Scientist: The target is the quinol monooxygenase YgiN from Breoghania corrubedonensis, and the binder is a nanobody.
Target sequence: MQTEGVVKELFSIVEVDLKPQYREVYLEAARAMIDAHRADPGLIAQAIHVSPTDPGHCIITIAWRDAHALKAHCDSQSLKTFLKETAPFVARPSIMRTYSIEKEQTLL
Starting nanobody, numbered sequentially: EVQLVESGGGLVQPGGSLRLSCAASDYLDNMRYVGWYRQAPGKGREFVAAILRSGSTDYADSVKGRFTISRDNSKNTVYLQMNSLRAEDTAVYYCAALGRRGAVGLYWGQGTQVTVSS

Folding the sequences together gives this model.
């Protein structure tokens, strides 16, 4: 019934496999979406990362303040439109994995 | 903001040809992606063909070998040559381009009707 009253932050990783000719087109589309949503409620951080050795692979990392922010993103028309319009650019549907953050430590 | 204006649609018999034009208000070299899409009555909008800034082209399986996308930078225009038209090609055809920095999503033209009567 009750949680411990602690809002659990979440972290998502989206794996993207691109068709080779569409790499730069996809990165431009994704960067524009990231920039447009920078101030969304509950979005802590978002970035897109490219592979130095596999130009057809990239990942998007997203940090969420809570599960409500994640759900709002996943249910948004903005995401649905992005996925539909970028579908021709990807070799296969992208995969999002989401993790609950129980503890954060700085170990360096 | 990019403006796109389609033209060249019309009524054509099966087996016929049409050439669609998409005139852009900005230089084609500034657009990484220009695509043609279509929407038939009662269906969603679907990808047809694209041309990238590199000159690379891509086609939906349903139109390969019949449709050819090309560009003329001097006229800021992208073309879709449609040959061997079939009844299932009947749709509103839309030109779309990827938004410039800071703009999300595709910019869309108003569409041009293509009707293939059987």
């Amino acid at each position: 019934m009750q949680t411990e009253g602690v809002v659990k932050e979440l972290f998502s990783i989206v794996e993207v496999d691109l068709k080779p000719q569409y790499r730069e087109v996809y990165l431009e589309a994704a960067r524009a979406m990231i920039d447009a949503h920078r101030a969304d409620p509950g979005l802590i951080a978002q970035a897109i990362h490219v592979s130095p050795t596999d130009p057809g692979h990239c990942i998007i990392t997203i940090a969420w303040r809570d599960a409500h922010a994640l759900k709002a993103h996943c249910d948004s028309q903005s995401l649905k439109t992005f996925l539909k319009e970028t579908a021709p650019f990807v070799a296969r549907p992208s995969i999002m994995r989401t993790y609950s953050i129980e503890k954060e430590q700085t170990l360096l | 903001e990019v403006q796109l204006v389609e033209s060249g649609g019309g009524l054509v018999q099966p087996g016929g040809s049409l050439r669609l034009s998409c005139a852009a208000s900005d230089y084609l070299d500034n657009m990484r992606y220009v695509g043609w899409y279509r929407q038939a009555p009662g269906k969603g909008r679907e990808f047809v063909a694209a041309i990238l800034r590199s000159g690379s082209t891509d086609y939906a399986d349903s139109v390969k070998g019949r449709f050819t996308i090309s560009r003329d930078n001097s006229k800021n225009t992208v073309y879709l040559q449609m040959n061997s038209l079939r009844a299932e090609d009947t749709a509103v055809y839309y030109c779309a381009a990827l938004g410039r920095r800071g703009a999300v999503g595709l910019y869309w033209g108003q569409g041009t009707q293509v009707t293939v009567s059987s």
Every structure and outcome here is computed by a structure prediction model, and none has been tested by experiment.

Scientist: I'm tempted to drop Asp58→Met with Gly99→Pro from the panel. In the nanobody's CDR2, Asp58 hydrogen-bonds to the target's Tyr22; Gly99, in CDR3, sits just within reach of the target's Glu28. Would that mean missing a better binder?

Colleague: Yes, keep it; the mutant is predicted to bind better and becomes the best design so far. The binder shifts on the target. Met58 now rests against the target's Val25, Pro99 makes no steady contact, and the binder's Arg32 adds a salt bridge to the target's Asp35 while keeping the one to Glu28. Nonpolar methionine probably suits Val25, but the two substitutions can't be credited separately.

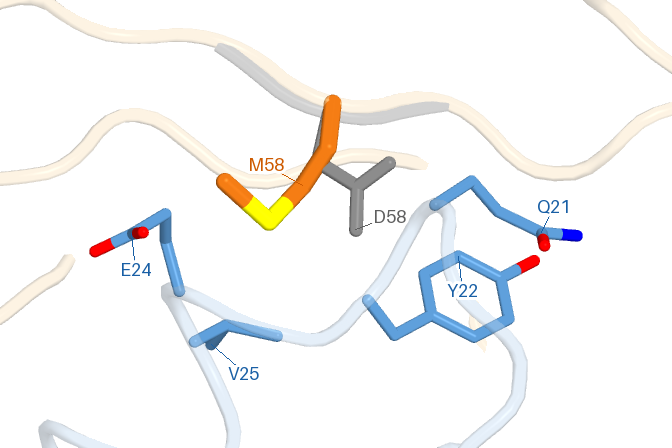
Asp58→Met, with the old side chain gray, the new one orange and target residues including Tyr22 and Val25 blue; the old binder is laid onto the new pose. Dashes in these pictures mark polar contacts in a single prediction; the discussion ignores those that don't recur across predictions.

Scientist: Any binding benefit from Leu106→Asp? Leu106, in CDR3, lies against the target's Glu85 and hydrogen-bonds to it through its backbone.

Colleague: None. It's a large predicted liability, so the best design so far stands. Asp106 keeps no steady contact with the target, and the binder's Val104 loses its touch on the target's Ser78. Two negative charges, Asp106 and Glu85, probably repel.

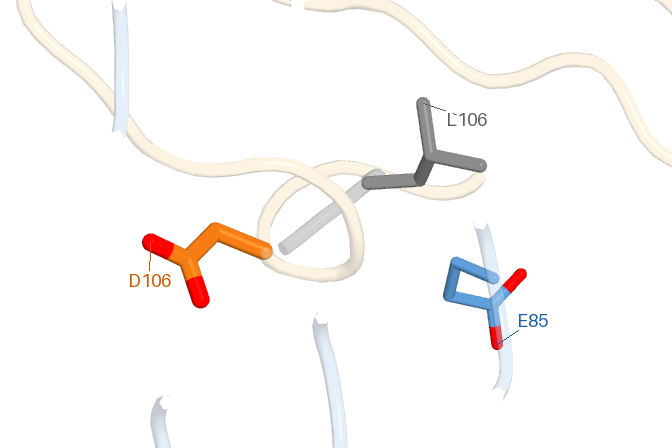
Leu106→Asp beside the target's Glu85.

Scientist: With Gly105→Glu and Leu106→Met, is binding to the target tightened or loosened? Gly105 sits close to the target's Thr81 and Glu85, and Leu106 still holds Glu85.

Colleague: Loosened, by the look of the prediction, and the mutant is set aside. Met106 keeps both the backbone hydrogen bond and the contact with Glu85, while Glu105 settles against Thr81. That makes Glu105, another negative charge near Glu85, the likelier culprit, though the pair isn't separated.

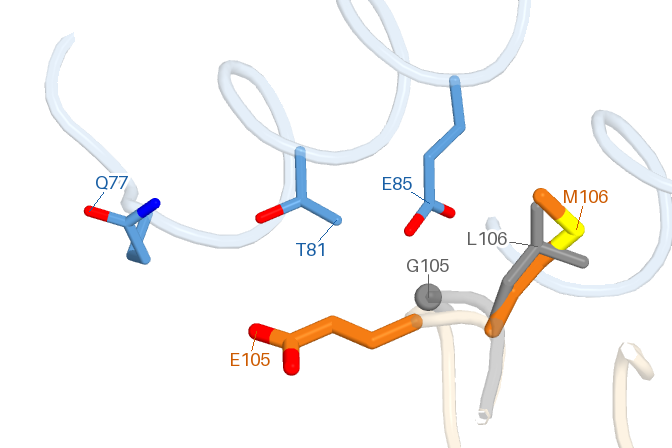
Gly105→Glu and Leu106→Met near the target's Thr81 and Glu85.

Scientist: What about Met58→Asp, which restores the starting residue but keeps Pro99? Met58 touches the target's Val25. Would dropping it mean missing a better binder?

Colleague: No, drop it; predicted binding declines sharply, and Met58 stays. The model can't settle on how this mutant sits, so there are no new contacts to read. A charged side chain probably suits Val25 less well than methionine does. With Pro99 in place, then, methionine at 58 clearly matters.

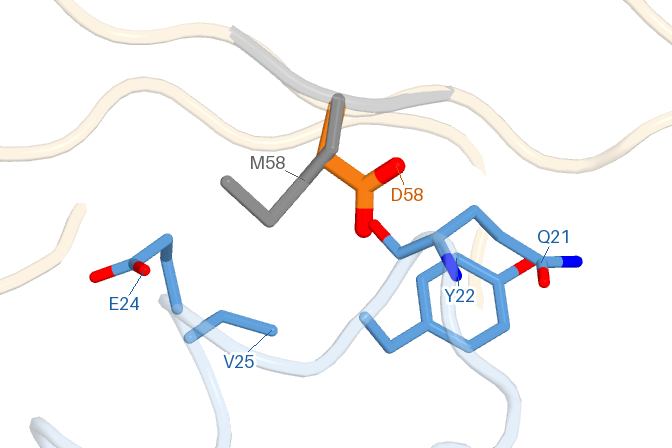
Met58→Asp near the target's Tyr22 and Val25, with the variant laid onto the earlier design's pose.

Scientist: Any benefit from Arg32→Ile, Leu52→Lys and Leu106→Trp together? Arg32, in CDR1, bridges the target's Glu28 and Asp35; Leu52, in CDR2, covers Glu24, Val25 and Glu28; Leu106 holds Glu85.

Colleague: None is predicted; the mutant falls far behind the best design so far, which is unchanged. Its placement is too uncertain to show what replaces those contacts. Isoleucine can't offer the positive charge that Arg32 gives two acidic residues, which may be part of the loss, but three substitutions share the blame.

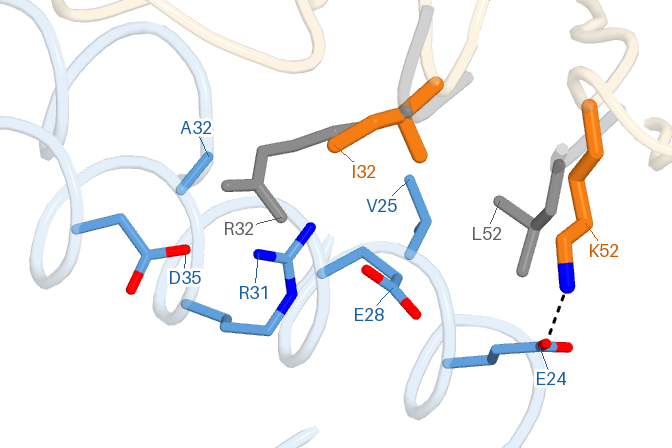
Arg32→Ile and Leu52→Lys near target residues including Glu28 and Asp35.

Scientist: With Tyr33→Lys, Tyr59→Glu and Leu98→Gly, is binding tightened or loosened? Tyr33, in CDR1, touches the target's Val25; Tyr59, in CDR2, skirts Gln21 and Tyr22; Leu98, in CDR3, nestles against Ala29 and Ala32.

Colleague: Loosened, and by a wide margin in the predictions, so nothing is carried forward. The modelled position is unreliable, leaving no trustworthy contacts. The trio swaps two aromatic rings for charges and removes a nonpolar side chain, a plausible cost beside Val25 and the alanines. Which change hurts most is unknown.

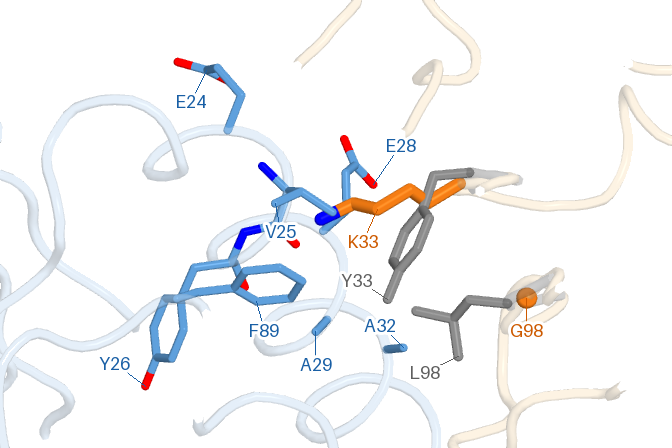
Tyr33→Lys and Leu98→Gly near target residues including Val25, Ala29 and Ala32, with the variant laid onto the earlier design's pose.

Scientist: I'm also tempted to drop Tyr33→Ala, Leu98→Ile and Leu106→Gly. The old residues touch Val25, the Ala29 and Ala32 pair, and Glu85 on the target. Is a better binder lost that way?

Colleague: No, drop it; the predicted decline is large and the best design so far holds. Ala33 only grazes Val25, Ile98 keeps Ala29 but not Ala32, and Gly106 has no steady contact. The binder's Tyr37 and Trp108 pick up hydrogen bonds to Glu85, evidently without making up the difference. Lost side-chain bulk is the likely common thread.

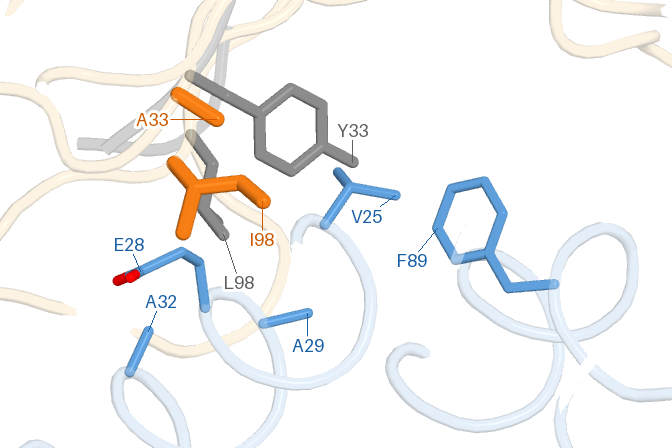
Leu98→Ile and Tyr33→Ala near target residues including Val25, Ala29 and Ala32.

Scientist: Any binding benefit from Leu52→Ile with Leu98→Pro? Leu52 covers the target's Glu24, Val25 and Glu28, and Leu98 sits on Ala29 and Ala32.

Colleague: No; the pair is a severe liability in the predictions, and both leucines stay. No dependable pose emerges, so the contacts can't explain why. Isoleucine matches leucine in size and polarity, which makes proline the stronger suspect, but that is only an inference.

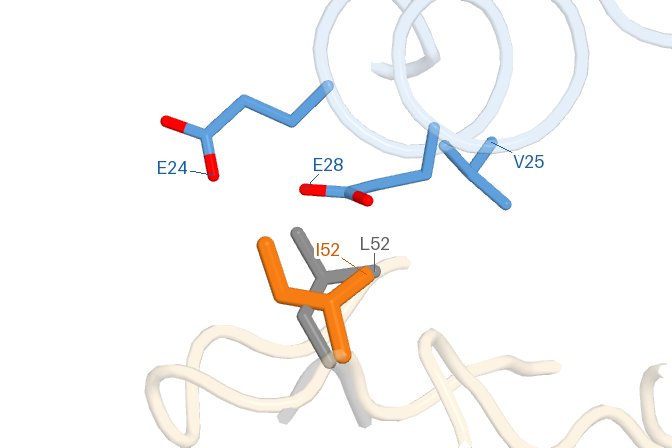
Leu52→Ile near the target's Glu24, Val25 and Glu28.

Scientist: With Met31→Ile, Ala103→Ser and Leu106→Ser, is binding tightened or loosened? Met31, in CDR1, has no steady contact; Ala103, in CDR3, sits at the edge of the target's Ala32; Leu106 holds Glu85.

Colleague: Tightened, the model suggests, and this mutant becomes the best design so far. Ser106 keeps the backbone hydrogen bond to Glu85 and adds another. The binder's Tyr33 also hydrogen-bonds to Glu85 and reaches Glu28, while Val104 gains Thr81. Ile31 and Ser103 change little in direct contact. A small polar side chain probably suits Glu85, though the three arrive together.

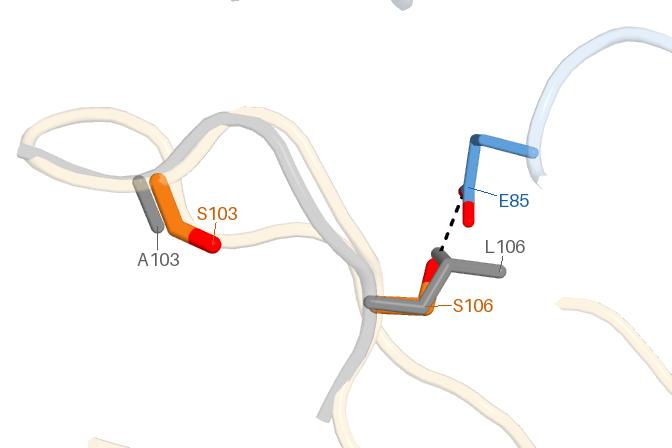
Leu106→Ser and Ala103→Ser, with the target's Glu85.

Scientist: Met58→Pro, then. Met58 now touches both Tyr22 and Val25 on the target. If I drop this one, do I miss a better binder?

Colleague: Yes, keep it; the mutant is predicted to bind better and is the new best design so far. Pro58 touches the same two residues, so the contacts don't explain the gain. They show only that a smaller nonpolar side chain can still cover this spot.

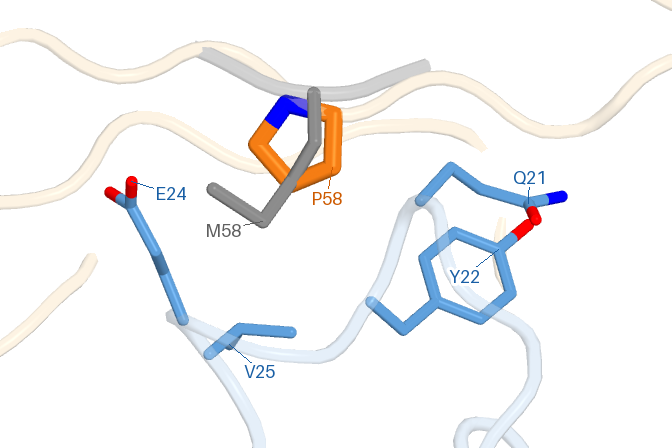
Met58→Pro near target residues including Tyr22 and Val25.

Scientist: Any benefit from Arg53→Ser, Pro58→Asp and Ser106→Val? Arg53, in CDR2, has no steady contact, Pro58 touches the target's Tyr22 and Val25, and Ser106 hydrogen-bonds to Glu85.

Colleague: None; it's a heavy predicted liability, and the best design so far remains. The model gives no firm placement. Asp58 again puts a charge beside Val25, and valine can't make serine's side-chain hydrogen bond. Either could contribute, but the trial doesn't separate them.

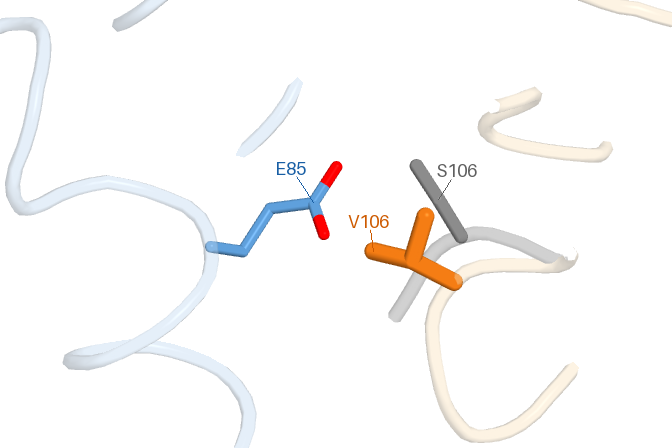
Ser106→Val near the target's Glu85, with the variant laid onto the earlier design's pose.

Scientist: With Leu52→Gly, Ser54→Asn and Gly105→Lys, is binding tightened or loosened? Leu52 covers the target's Glu24 and Val25, Ser54 in CDR2 lies near Glu24, and Gly105 approaches Thr81 and Glu85.

Colleague: Loosened, and heavily, by prediction; none of the three is kept. How the mutant docks is unresolved. Glycine removes the nonpolar side chain that covered Val25, a likely cost, but the other two changes can't be cleared.

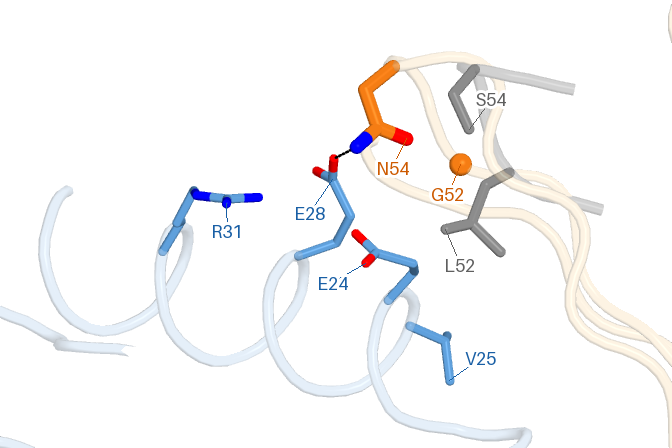
Leu52→Gly and Ser54→Asn near target residues including Glu24 and Val25.

Scientist: Should Ser103→Gly with Ser106→Gln be dropped? Ser103 sits at the edge of the target's Ala32, and Ser106 hydrogen-bonds to Glu85. Would I lose a better binder?

Colleague: No, it is predicted to bind about the same, so the best design so far stays. Gln106 keeps the backbone hydrogen bond and lies against Glu85, while Gly103 stays near Ala32 and Ala36. Tyr33 loses its hydrogen bond to Glu85, with no visible penalty overall. Uncharged, polar glutamine seems acceptable here.

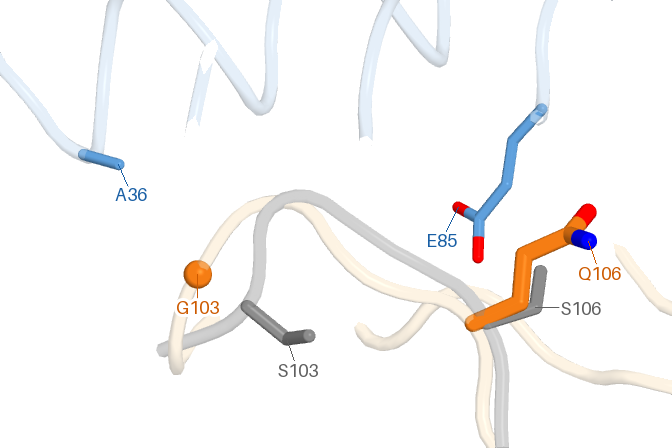
Ser106→Gln and Ser103→Gly near the target's Ala36 and Glu85.

Scientist: Any binding benefit from Tyr33→Ile, Tyr59→Phe and Leu98→Ile? Tyr33 touches the target's Val25 and Glu28 and hydrogen-bonds to Glu85; Tyr59 skirts Gln21 and Tyr22; Leu98 sits on Ala29 and Ala32.

Colleague: No, a marked liability by prediction, and the best design so far is untouched. Ile33 keeps Val25 and Glu28 and adds Ala29, but can't hydrogen-bond to Glu85. Ile98 loses Ala32, Phe59 stays near Tyr22, and the binder's Val104 loses Thr81. Poorer fit at 98 may matter, but the blame is shared.

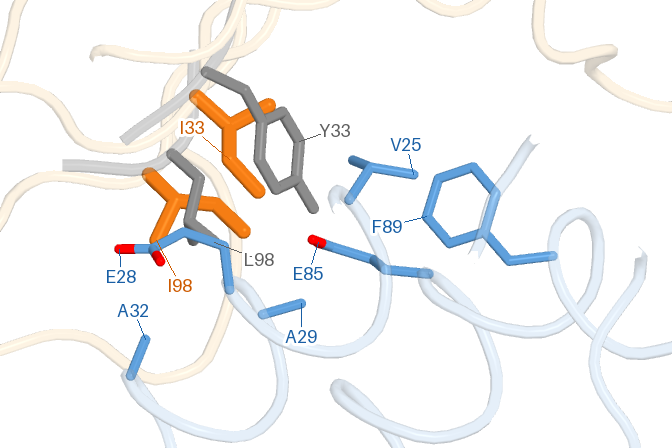
Tyr33→Ile and Leu98→Ile near target residues including Val25, Ala32 and Glu85.

Scientist: With Ser54→Phe and Pro58→Lys, is binding tightened or loosened? Ser54 lies near the target's Glu24, and Pro58 touches Tyr22 and Val25.

Colleague: Loosened, with a steep predicted drop, so Pro58 stays. The pose is too doubtful to read. Lysine, like aspartate, brings a charge to nonpolar Val25, which probably hurts, though the bulky Phe54 may contribute.

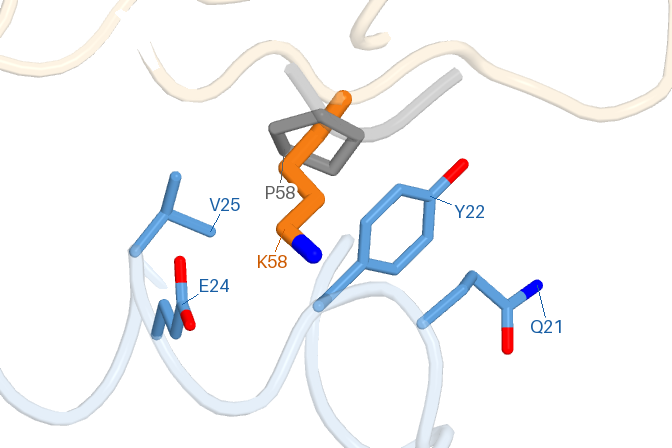
Pro58→Lys near target residues including Tyr22 and Val25.

Scientist: Tyr33→Ile with Ser103→Gly: does dropping it cost me a better binder? Tyr33 touches Val25 and Glu28 and hydrogen-bonds to Glu85, and Ser103 sits by Ala32, all on the target.

Colleague: No, drop it; predicted binding declines, and the best design so far stands. Ile33 keeps Val25 and Glu28 but loses the hydrogen bond, Gly103 stays near Ala32 and Ala36, and the binder's Arg32 no longer rests on the target's Arg31. The Ser106→Gln mutant loses that same hydrogen bond without penalty, so its loss alone doesn't explain this. The missing aromatic ring may matter.

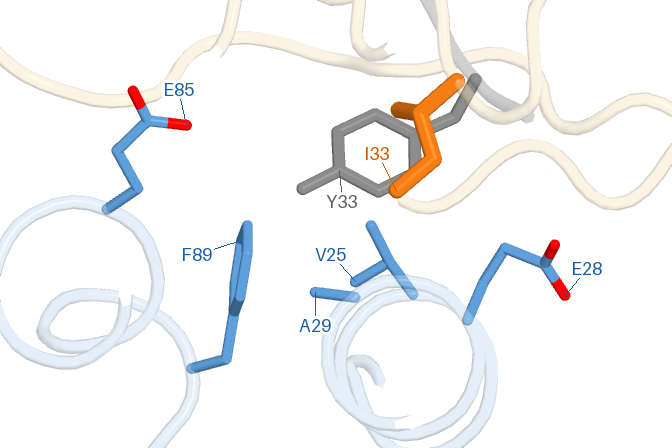
Tyr33→Ile near target residues including Val25, Glu28 and Glu85.

Scientist: Any benefit from Pro58→Ala? Pro58 touches the target's Tyr22 and Val25.

Colleague: No benefit, no harm: predicted binding is about the same, and Pro58 is retained. Ala58 keeps Tyr22 but loses steady contact with Val25. Tyr33 gains Ala29, while Leu98 loses Ala32. A small nonpolar side chain seems to be enough here.

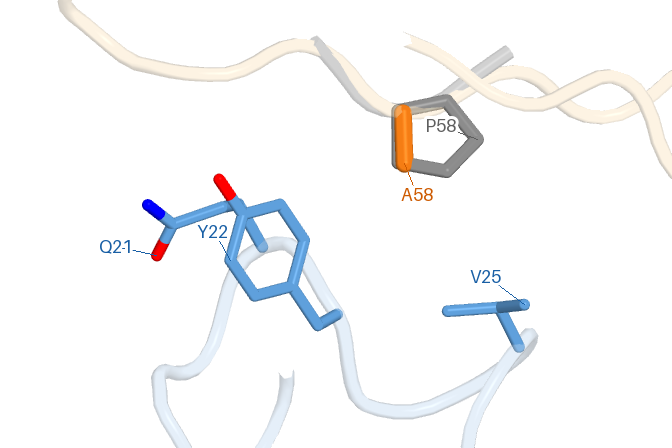
Pro58→Ala near the target's Gln21, Tyr22 and Val25.

Scientist: So which design leads overall?

Colleague: The Met58→Pro mutant, predicted to be far better than the starting nanobody. It carries Ile31, Pro58, Pro99, Ser103 and Ser106.
Final sequence: EVQLVESGGGLVQPGGSLRLSCAASDYLDNIRYVGWYRQAPGKGREFVAAILRSGSTPYADSVKGRFTISRDNSKNTVYLQMNSLRAEDTAVYYCAALPRRGSVGSYWGQGTQVTVSS

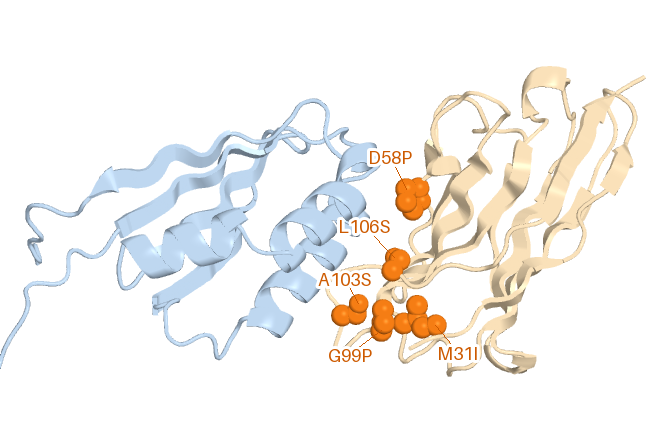
The whole final complex, with the target pale blue, the binder pale orange and the side chains that differ from the start as orange spheres.

Scientist: What does this target want from a binder?

Colleague: The predictions favor a small, nonpolar residue at 58, beside the target's Tyr22 and Val25: proline or alanine. Avoid aspartate, which fails there even alone; lysine fails in company. At 106, facing Glu85, they favor serine, with glutamine about equal when paired with Gly103. Avoid aspartate there too.

The other lessons come from combined substitutions, so hold them more loosely. Keep leucine at 52 for Glu24 and Val25, and at 98 for Ala29 and Ala32; even isoleucine appears only in losing mutants. Keep tyrosine at 33, near Val25, Glu28 and Glu85, since lysine, alanine and isoleucine all come with losses. Keep a positive arginine at 32 for Glu28 and Asp35, and leave glycine at 105, where both charged replacements accompany declines. Val104, against Met33, Ser78 and Thr81, is never varied, so its contacts argue for keeping it, but no trial tests that.